The surface this nanobody covers on its target, a MoaD/ThiS family protein, runs from short helices across arginine-rich loops to the C-terminal strand and tail. It mixes positive charge with exposed aromatic and aliphatic side chains. Every structure and binding outcome here comes from prediction, with nothing measured.

Target sequence: MMVRVSGALLRFTDYRRTINVPAPTVEAGLTELAEQYRPLRPVLFDRAGRVRRAHKIFLNGEQLAGDDLSRTAGDADSLDLLLAVSGG

Starting nanobody: QVQLVESGGGLVQPGGSLRLSCAASGSIASYSLRGWYRQAPGKQRELVAHIFSDGKIFYADSVKGRFTISRDNAKNTVYLQMNSLKPEDTAVYYCNEIRVYDDDDDDDDDDITESWGQGTQVTVSS

Folding the sequences together gives this model.
């Protein structure tokens, strides 16, 4: 799948906006992405290895629920990953 | 809430040096990224450098070899040593931090925040 990152997440992917991540599922793709960009790991995943709820994840424009990441993904799929930060 | 306080800006001649400091308040985060951005008059804010809590560093190409970012964990402070300053480095320099907090709750335990400092002026002029 093609993963697109934007906003604050660009800081964690060496400012690459689009990364090709071959994986059988969305969750496997996010795991592989974090192996390629290790600073992304503690931002994407909590201590239990689950994707943090601060992220909005869109598969081909459809927002996925936080627990629906086992969806099949292939080379034609596009994943948008956004981080909803809070701040002062 | 995190408060970031910058200091160390000023007026300096071309070729000179300045050291900026960014002290952070609040409790220790599980993971963080702190860095420096700058904005010159009439331009967009741009990355200068940042440092991850695991020690990895990134520099913008325009400052590589001249600027050095470092961290003092005991003081919760990040520094930017700016050497060989040029007029093109004139800008307001802002500290920024992304923090990640974990808690012991298995549900809704993510807290990812972004904070900006007030900015400090750096002017490089003869």
């Amino acid at each position: 799948m093609m993963v697109r990152v934007s906003g604050a997440l660009l800081r964690f992917t060496d400012y690459r906006r689009t990364i090709n991540v071959p994986a059988p599922t969305v969750e496997a793709g996010l795991t592989e992405l974090a192996e390629q960009y290790r600073p992304l790991r503690p931002v994407l995943f909590d201590r239990a290895g689950r994707v943090r709820r601060a992220h909005k994840i869109f598969l081909n424009g459809e927002q996925l629920a936080g627990d629906d990441l086992s969806r099949t993904a292939g080379d034609a799929d596009s994943l948008d990953l956004l981080l909803a930060v809070s701040g002062g | 809430q995190v408060q970031l306080v910058e200091s160390g800006g000023g007026l300096v001649q071309p070729g000179g040096s300045l050291r900026l400091s960014c002290a952070a308040s609040g409790s220790i985060a599980s993971y963080s990224l702190r860095g420096w951005y700058r904005q010159a008059p009439g331009k967009q804010r741009e990355l200068v450098a940042h440092i991850f809590s695991d020690g990895k560093i990134f520099y913008a190409d325009s400052v590589k070899g001249r600027f050095t970012i470092s961290r003092d964990n005991a003081k919760n402070t990040v520094y930017l040593q700016m050497n060989s300053l040029k007029p093109e480095d004139t800008a307001v320099y802002y500290c920024n931090e992304i923090r990640v907090y974990d808690d012991d709750d298995d549900d809704d335990d993510d807290d990812i925040t972004e904070s900006w400092g007030q900015g400090t002026q750096v002017t490089v002029s003869s």

Residues are numbered sequentially along each chain, without an antibody numbering scheme. Each round changes the reference, the best binder so far, and is judged against it.

## Round 1

The changes are Asp102→Asn, Ile112→His and Glu114→Met, all in CDR3. Asp102 forms a salt bridge with target Arg52, Ile112 rests on target Ala54 and Leu83, and Glu114 pairs with target Arg11.

Predicted affinity decreases sharply, and no reliable binding pose emerges. Removing charge pairs and an aliphatic contact together probably costs too much.

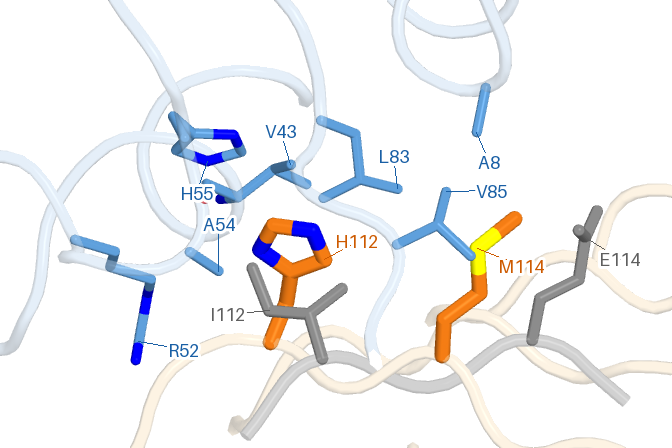
Ile112→His and Glu114→Met near target Arg52, Ala54 and Leu83, with old side chains gray, new ones orange and target residues blue. These views use one predicted model apiece and draw its polar contacts as dashes; some don't hold up in repeat predictions, and the text doesn't count them.

## Round 2

Next come Leu33→Ile in CDR1, His50→Gln in CDR2 and Asp108→Glu in CDR3. On the target, Leu33 touches Arg11 and Phe12, His50 touches Arg11 and Tyr15, and Asp108 pairs with Arg53.

Predicted affinity decreases. Ile33 loses target Arg11, Gln50 loses Tyr15, and Glu108 only grazes Arg53. Even conservative changes seem able to loosen the fit.

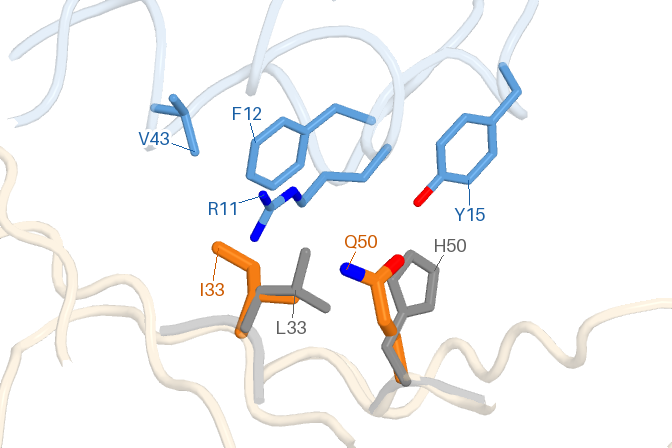
Leu33→Ile and His50→Gln beside target Arg11, Phe12 and Tyr15.

## Round 3

Asp54→Glu lengthens a CDR2 residue with no lasting target contact. Thr113→Ile replaces a CDR3 residue that just brushes target Ser86.

Predicted affinity increases, and both changes enter the reference. Glu54 reaches target Pro39, Ile113 packs against Ser86, and the backbone of binder Glu114 gains a hydrogen bond to target Gly88. Either larger side chain may help by filling space at the interface edge.

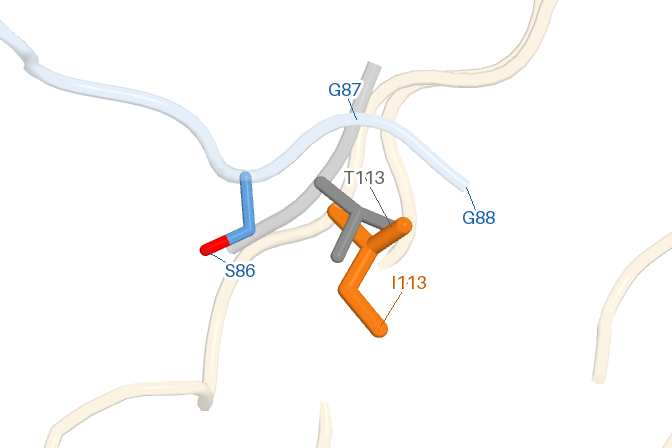
Thr113→Ile beside target Ser86, Gly87 and Gly88.

## Round 4

Asp110→Gln alters a residue now without steady contact. Glu114→Trp replaces one that pairs with target Arg11 and makes backbone hydrogen bonds to Ser86 and Gly88.

The result is a decrease in predicted affinity. Trp114 lies against target Ala8, Arg11 and Val85, but the salt bridge and those hydrogen bonds vanish. Bulk appears a poor substitute for these polar interactions.

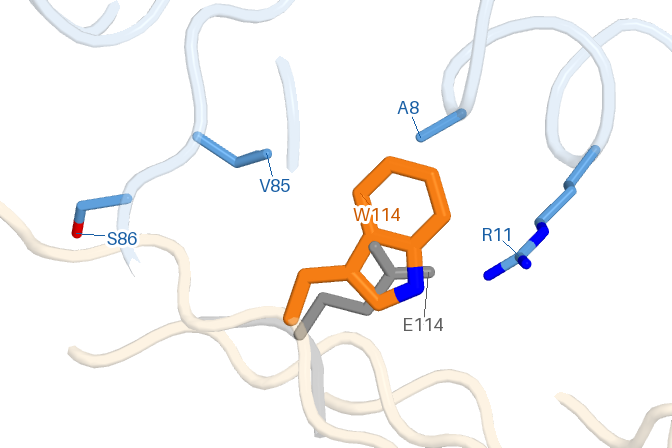
Glu114→Trp among target Ala8, Arg11, Val85 and Ser86.

## Round 5

This round combines Tyr31→Arg, Phe52→Glu and Asp109→Asn. On the target, Tyr31 covers Pro39 and Pro42, Phe52 covers Phe12 and Pro39, and Asp109 touches Arg53.

Predicted affinity decreases steeply. The binder shifts, losing contacts to target Arg11 and Tyr15, and its Arg31 ends up near target Arg47 and Arg52. Charges probably suit the nonpolar patch poorly, and repulsion may add to the cost.

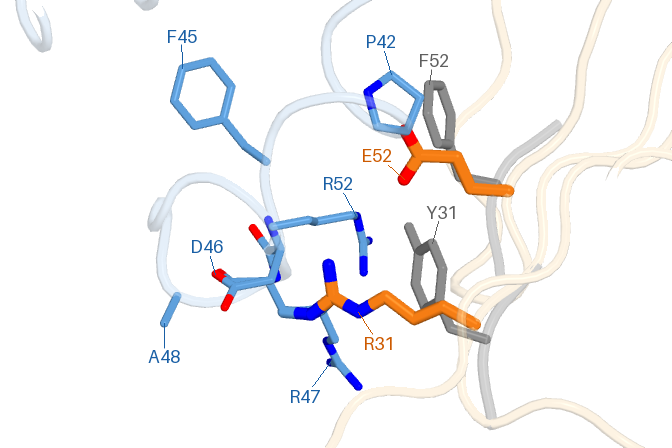
Tyr31→Arg and Phe52→Glu near target Pro42, Arg47 and Arg52, with the binders superimposed.

## Round 6

Phe52→Val and Ile112→Thr shrink two side chains. Phe52 lies on target Phe12 and Pro39, and Ile112 on target Arg52, Ala54 and Leu83.

There is a large decrease in predicted affinity. The pose moves, taking Val52 to target Pro42, while Thr112 keeps Leu83 but loses Arg52 and Ala54. The smaller groups likely cannot fill the original sites.

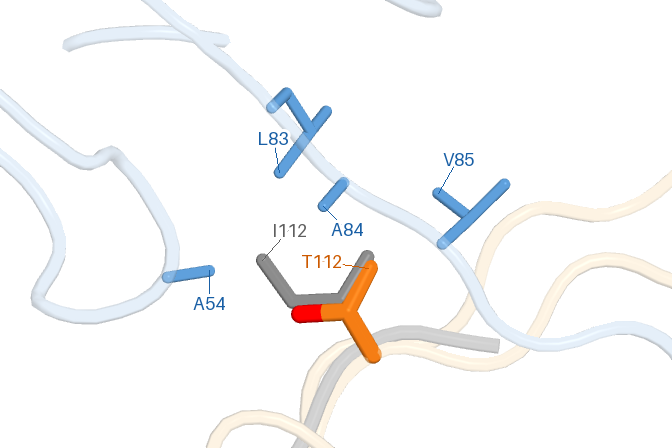
Ile112→Thr near target Ala54, Leu83 and Val85, with the binders superimposed.

## Round 7

The changes are Glu54→Ser, Lys56→Arg and Ile113→Thr. Their target partners beforehand are Pro39, Asp14 (a salt bridge) and Ser86, respectively.

Predicted affinity decreases markedly. Arg56 keeps the salt bridge and touches target Pro39, but Ser54 and Thr113 give up the packing gained in round 3. That may contribute, though it hardly explains so large a drop.

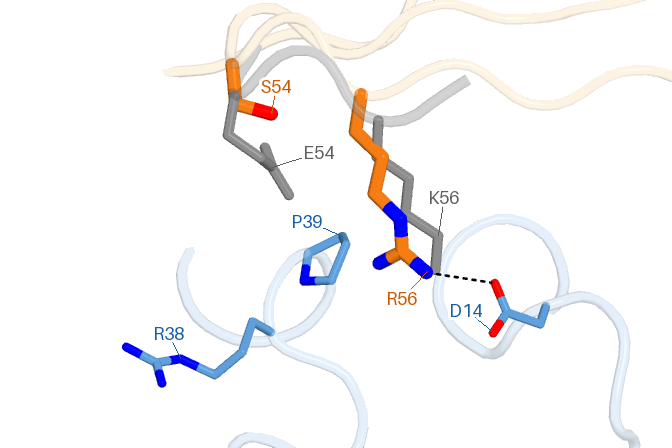
Lys56→Arg and Glu54→Ser near target Asp14, Arg38 and Pro39.

## Round 8

Asn96→Asp and Glu114→Asp alter CDR3 residues facing target Arg11, which Asn96 meets with a hydrogen bond and Glu114 with a salt bridge.

Here predicted affinity decreases. Both aspartates pair with Arg11, but position 114 loses its backbone bond to target Gly88. The shorter side chain may have to pull the loop inward to reach the arginine.

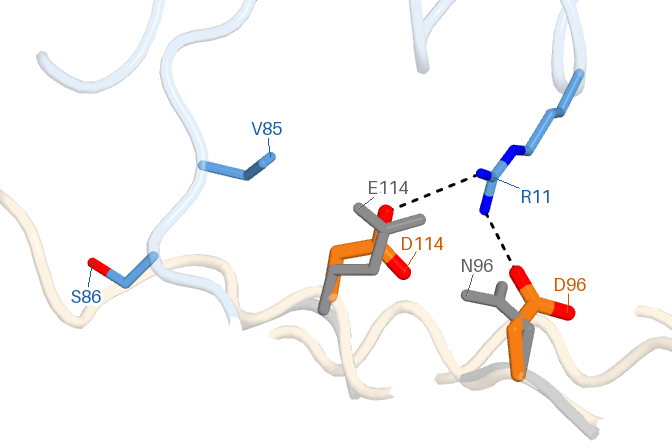
Glu114→Asp and Asn96→Asp near target Arg11, Val85 and Ser86.

## Round 9

Leu33→Pro replaces a contact with target Arg11 and Phe12. Ile112→Asp replaces one with target Arg52, Ala54 and Leu83.

Predicted affinity decreases greatly, and the binder cannot be placed with confidence. Proline may distort CDR1, while aspartate would be costly to bury against nonpolar side chains.

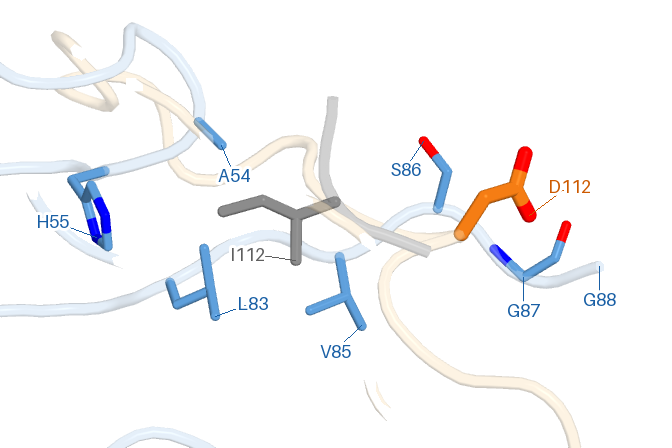
Ile112→Asp near target Ala54, Leu83 and Val85, with variant and reference superimposed.

## Round 10

Phe52→Leu changes the ring lying on target Phe12 and Pro39. Asp111→Arg reverses a charge that has no regular partner.

A decrease in predicted affinity follows. Leu52 keeps the same partners and Arg111 finds none, so the contacts give no clear explanation. A flat ring may fit better, or the added positive charge may be unwelcome.

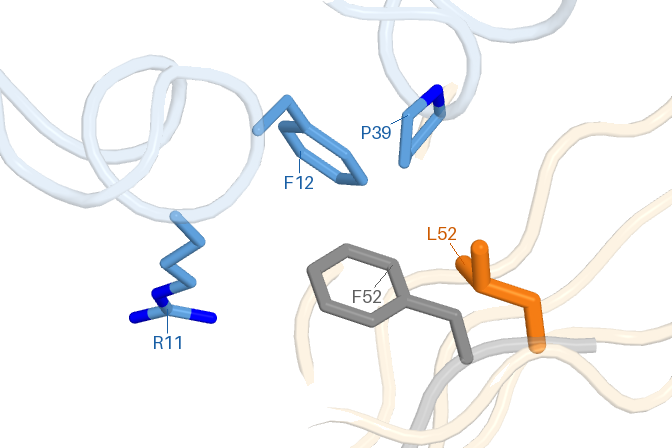
Phe52→Leu beside target Arg11, Phe12 and Pro39.

## Round 11

In CDR3, Ile98→Tyr enlarges a residue touching target Arg11 and Phe12, and Asp109→Glu lengthens one touching target Arg53.

Predicted affinity decreases. Tyr98 reaches target Ala8, Leu83 and Val85 but leaves Phe12, Glu109 loses Arg53, and binder Ile113 comes off target Ser86. The ring may crowd the neighboring stretch of CDR3.

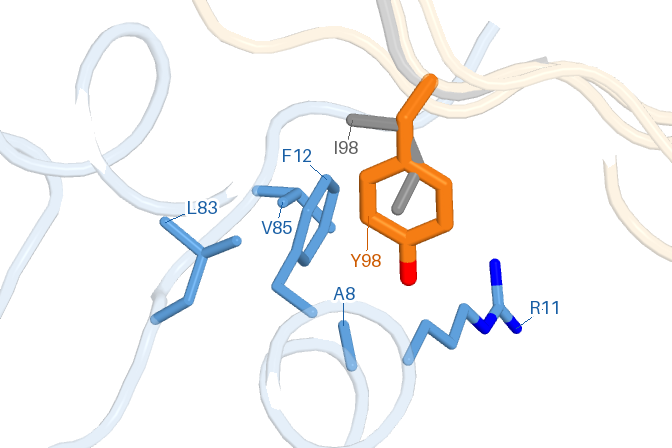
Ile98→Tyr among target Ala8, Arg11, Phe12, Leu83 and Val85.

## Round 12

Tyr31→Gly, His50→Arg and Asp102→Gly come together. On the target, Tyr31 touches Pro39 and Pro42, His50 touches Arg11 and Tyr15, and Asp102 pairs with Arg47 and Arg52.

Predicted affinity decreases drastically, leaving no dependable pose. The glycines remove contacting side chains, and binder Arg50 would probably repel target Arg11.

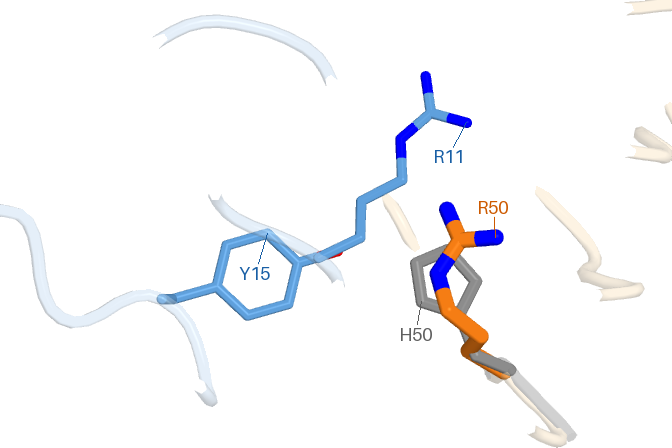
His50→Arg near target Arg11 and Tyr15, with variant and reference superimposed.

## Round 13

Phe58→Lys replaces a CDR2 ring resting on target Tyr15. Asp108→Arg alters a residue currently without a stable contact.

Predicted affinity increases, making this the new reference. Lys58 still lies against Tyr15 and takes over the salt bridge to target Asp14 from binder Lys56. Lysine plausibly suits the site by offering both a hydrocarbon stem and a charged tip. Arg108 has no steady partner here, but its share cannot be separated.

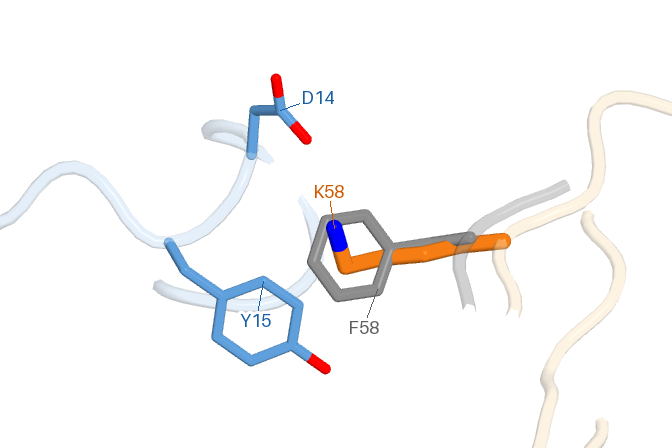
Phe58→Lys beside target Asp14 and Tyr15.

## Round 14

Asp102→Leu and Asp105→Leu remove CDR3 charges. Asp102 pairs with target Arg47 and Arg52, while Asp105 has no consistent contact.

The pair brings a decrease in predicted affinity. Leu102 makes only a backbone hydrogen bond with target Arg47, and Leu105 skims Arg50. The lost salt bridges are the likeliest cause.

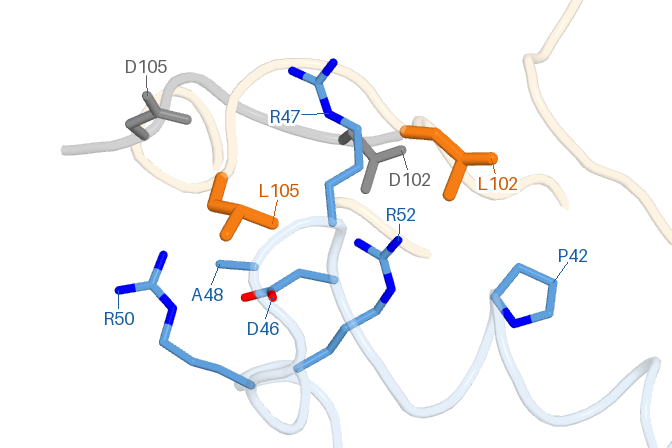
Asp102→Leu and Asp105→Leu near target Arg47, Arg50 and Arg52.

## Round 15

Tyr31→Phe and Leu33→Ile are modest CDR1 changes. Tyr31 contacts target Pro42 and Val43, and Leu33 contacts target Arg11 and Phe12.

Predicted affinity decreases. Both positions keep their partners and Phe31 adds target Phe12, so the contacts do not account for it. Ile33 also appears in round 2, hinting that its branching fits less well.

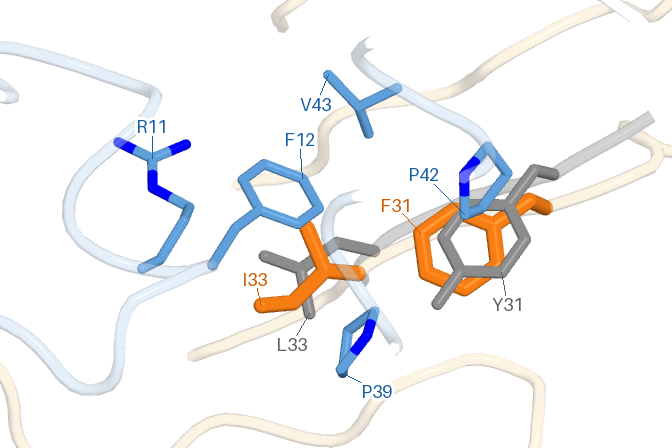
Tyr31→Phe and Leu33→Ile near target Arg11, Phe12, Pro42 and Val43.

## Round 16

Asp102→Gln puts an amide where an acid pairs with target Arg47 and Arg52. Asp103→Leu alters a neighbor with no steady contact.

With these changes, predicted affinity decreases. Gln102 touches target Asp46 and Arg47 and hydrogen bonds to Arg52, while Leu103 finds no partner. A neutral hydrogen bond apparently cannot replace the charge pairing.

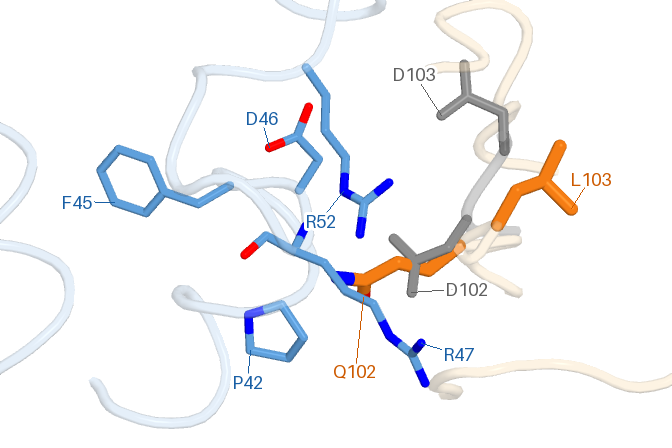
Asp102→Gln and Asp103→Leu near target Asp46, Arg47 and Arg52.

## Round 17

The changes are Arg34→Met in CDR1 and Asn96→Glu and Asp111→Glu in CDR3. Only Asn96 has a steady contact, its hydrogen bond to target Arg11.

Predicted affinity increases, and all three are kept. Glu96 packs against Arg11 and forms a salt bridge, while framework Tyr37 gains a hydrogen bond to target Tyr15. Met34 stays out of contact and Glu111 grazes target Ser86. Glu96 is a plausible contributor, but Asp96 also made this bridge in round 8, and neither is tested alone.

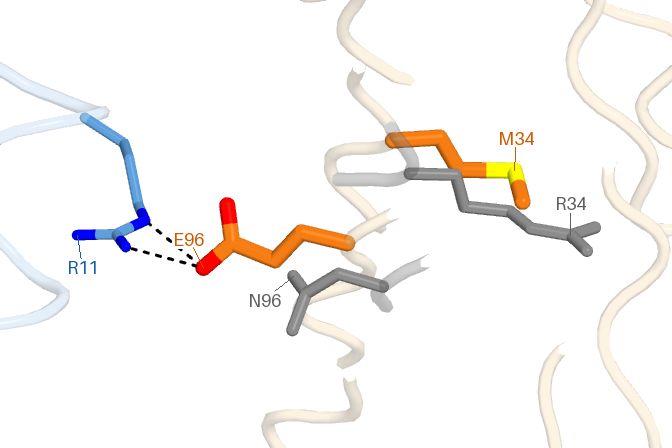
Asn96→Glu and Arg34→Met, shown with target Arg11.

## The resulting design

The round 17 design is the best overall, with a confidently modelled interface and a large increase in predicted affinity over the start. It carries Arg34→Met, Asp54→Glu, Phe58→Lys, Asn96→Glu, Asp108→Arg, Asp111→Glu and Thr113→Ile.

Final nanobody: QVQLVESGGGLVQPGGSLRLSCAASGSIASYSLMGWYRQAPGKQRELVAHIFSEGKIKYADSVKGRFTISRDNAKNTVYLQMNSLKPEDTAVYYCEEIRVYDDDDDDRDDEIIESWGQGTQVTVSS

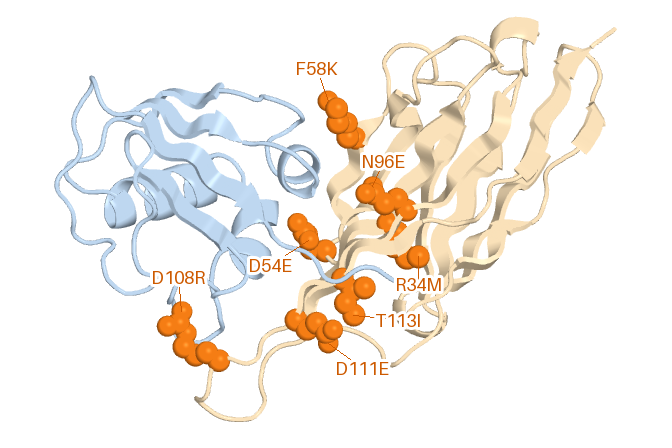
The whole final complex, target pale blue and binder pale orange, with side chains that differ from the start as orange spheres.

## What this target asks of a binder

Because changes come in groups, single-position preferences remain inferences. The predictions favor acids facing the target's arginines: binder Glu96 and Glu114 at Arg11, and Asp102 at Arg47 and Arg52. Binder Lys58 suits the neighboring target residues Asp14 and Tyr15.

They also favor closely fitted packing. Binder Tyr31 and Phe52 cover target Pro42, Pro39 and Phe12, with Leu33, His50 and Ile98 around target Arg11, Phe12 and Tyr15. Binder Ile112 sits on target Ala54 and Leu83, and the stretch through Ile113 and Glu114 holds target Ser86 by packing and backbone hydrogen bonds.

The predictions argue against neutralizing binder positions 102 or 114, shrinking Phe52, making Ile112 polar, enlarging Ile98 to tyrosine, or placing arginine at 31 or 50, close to the target's own arginines.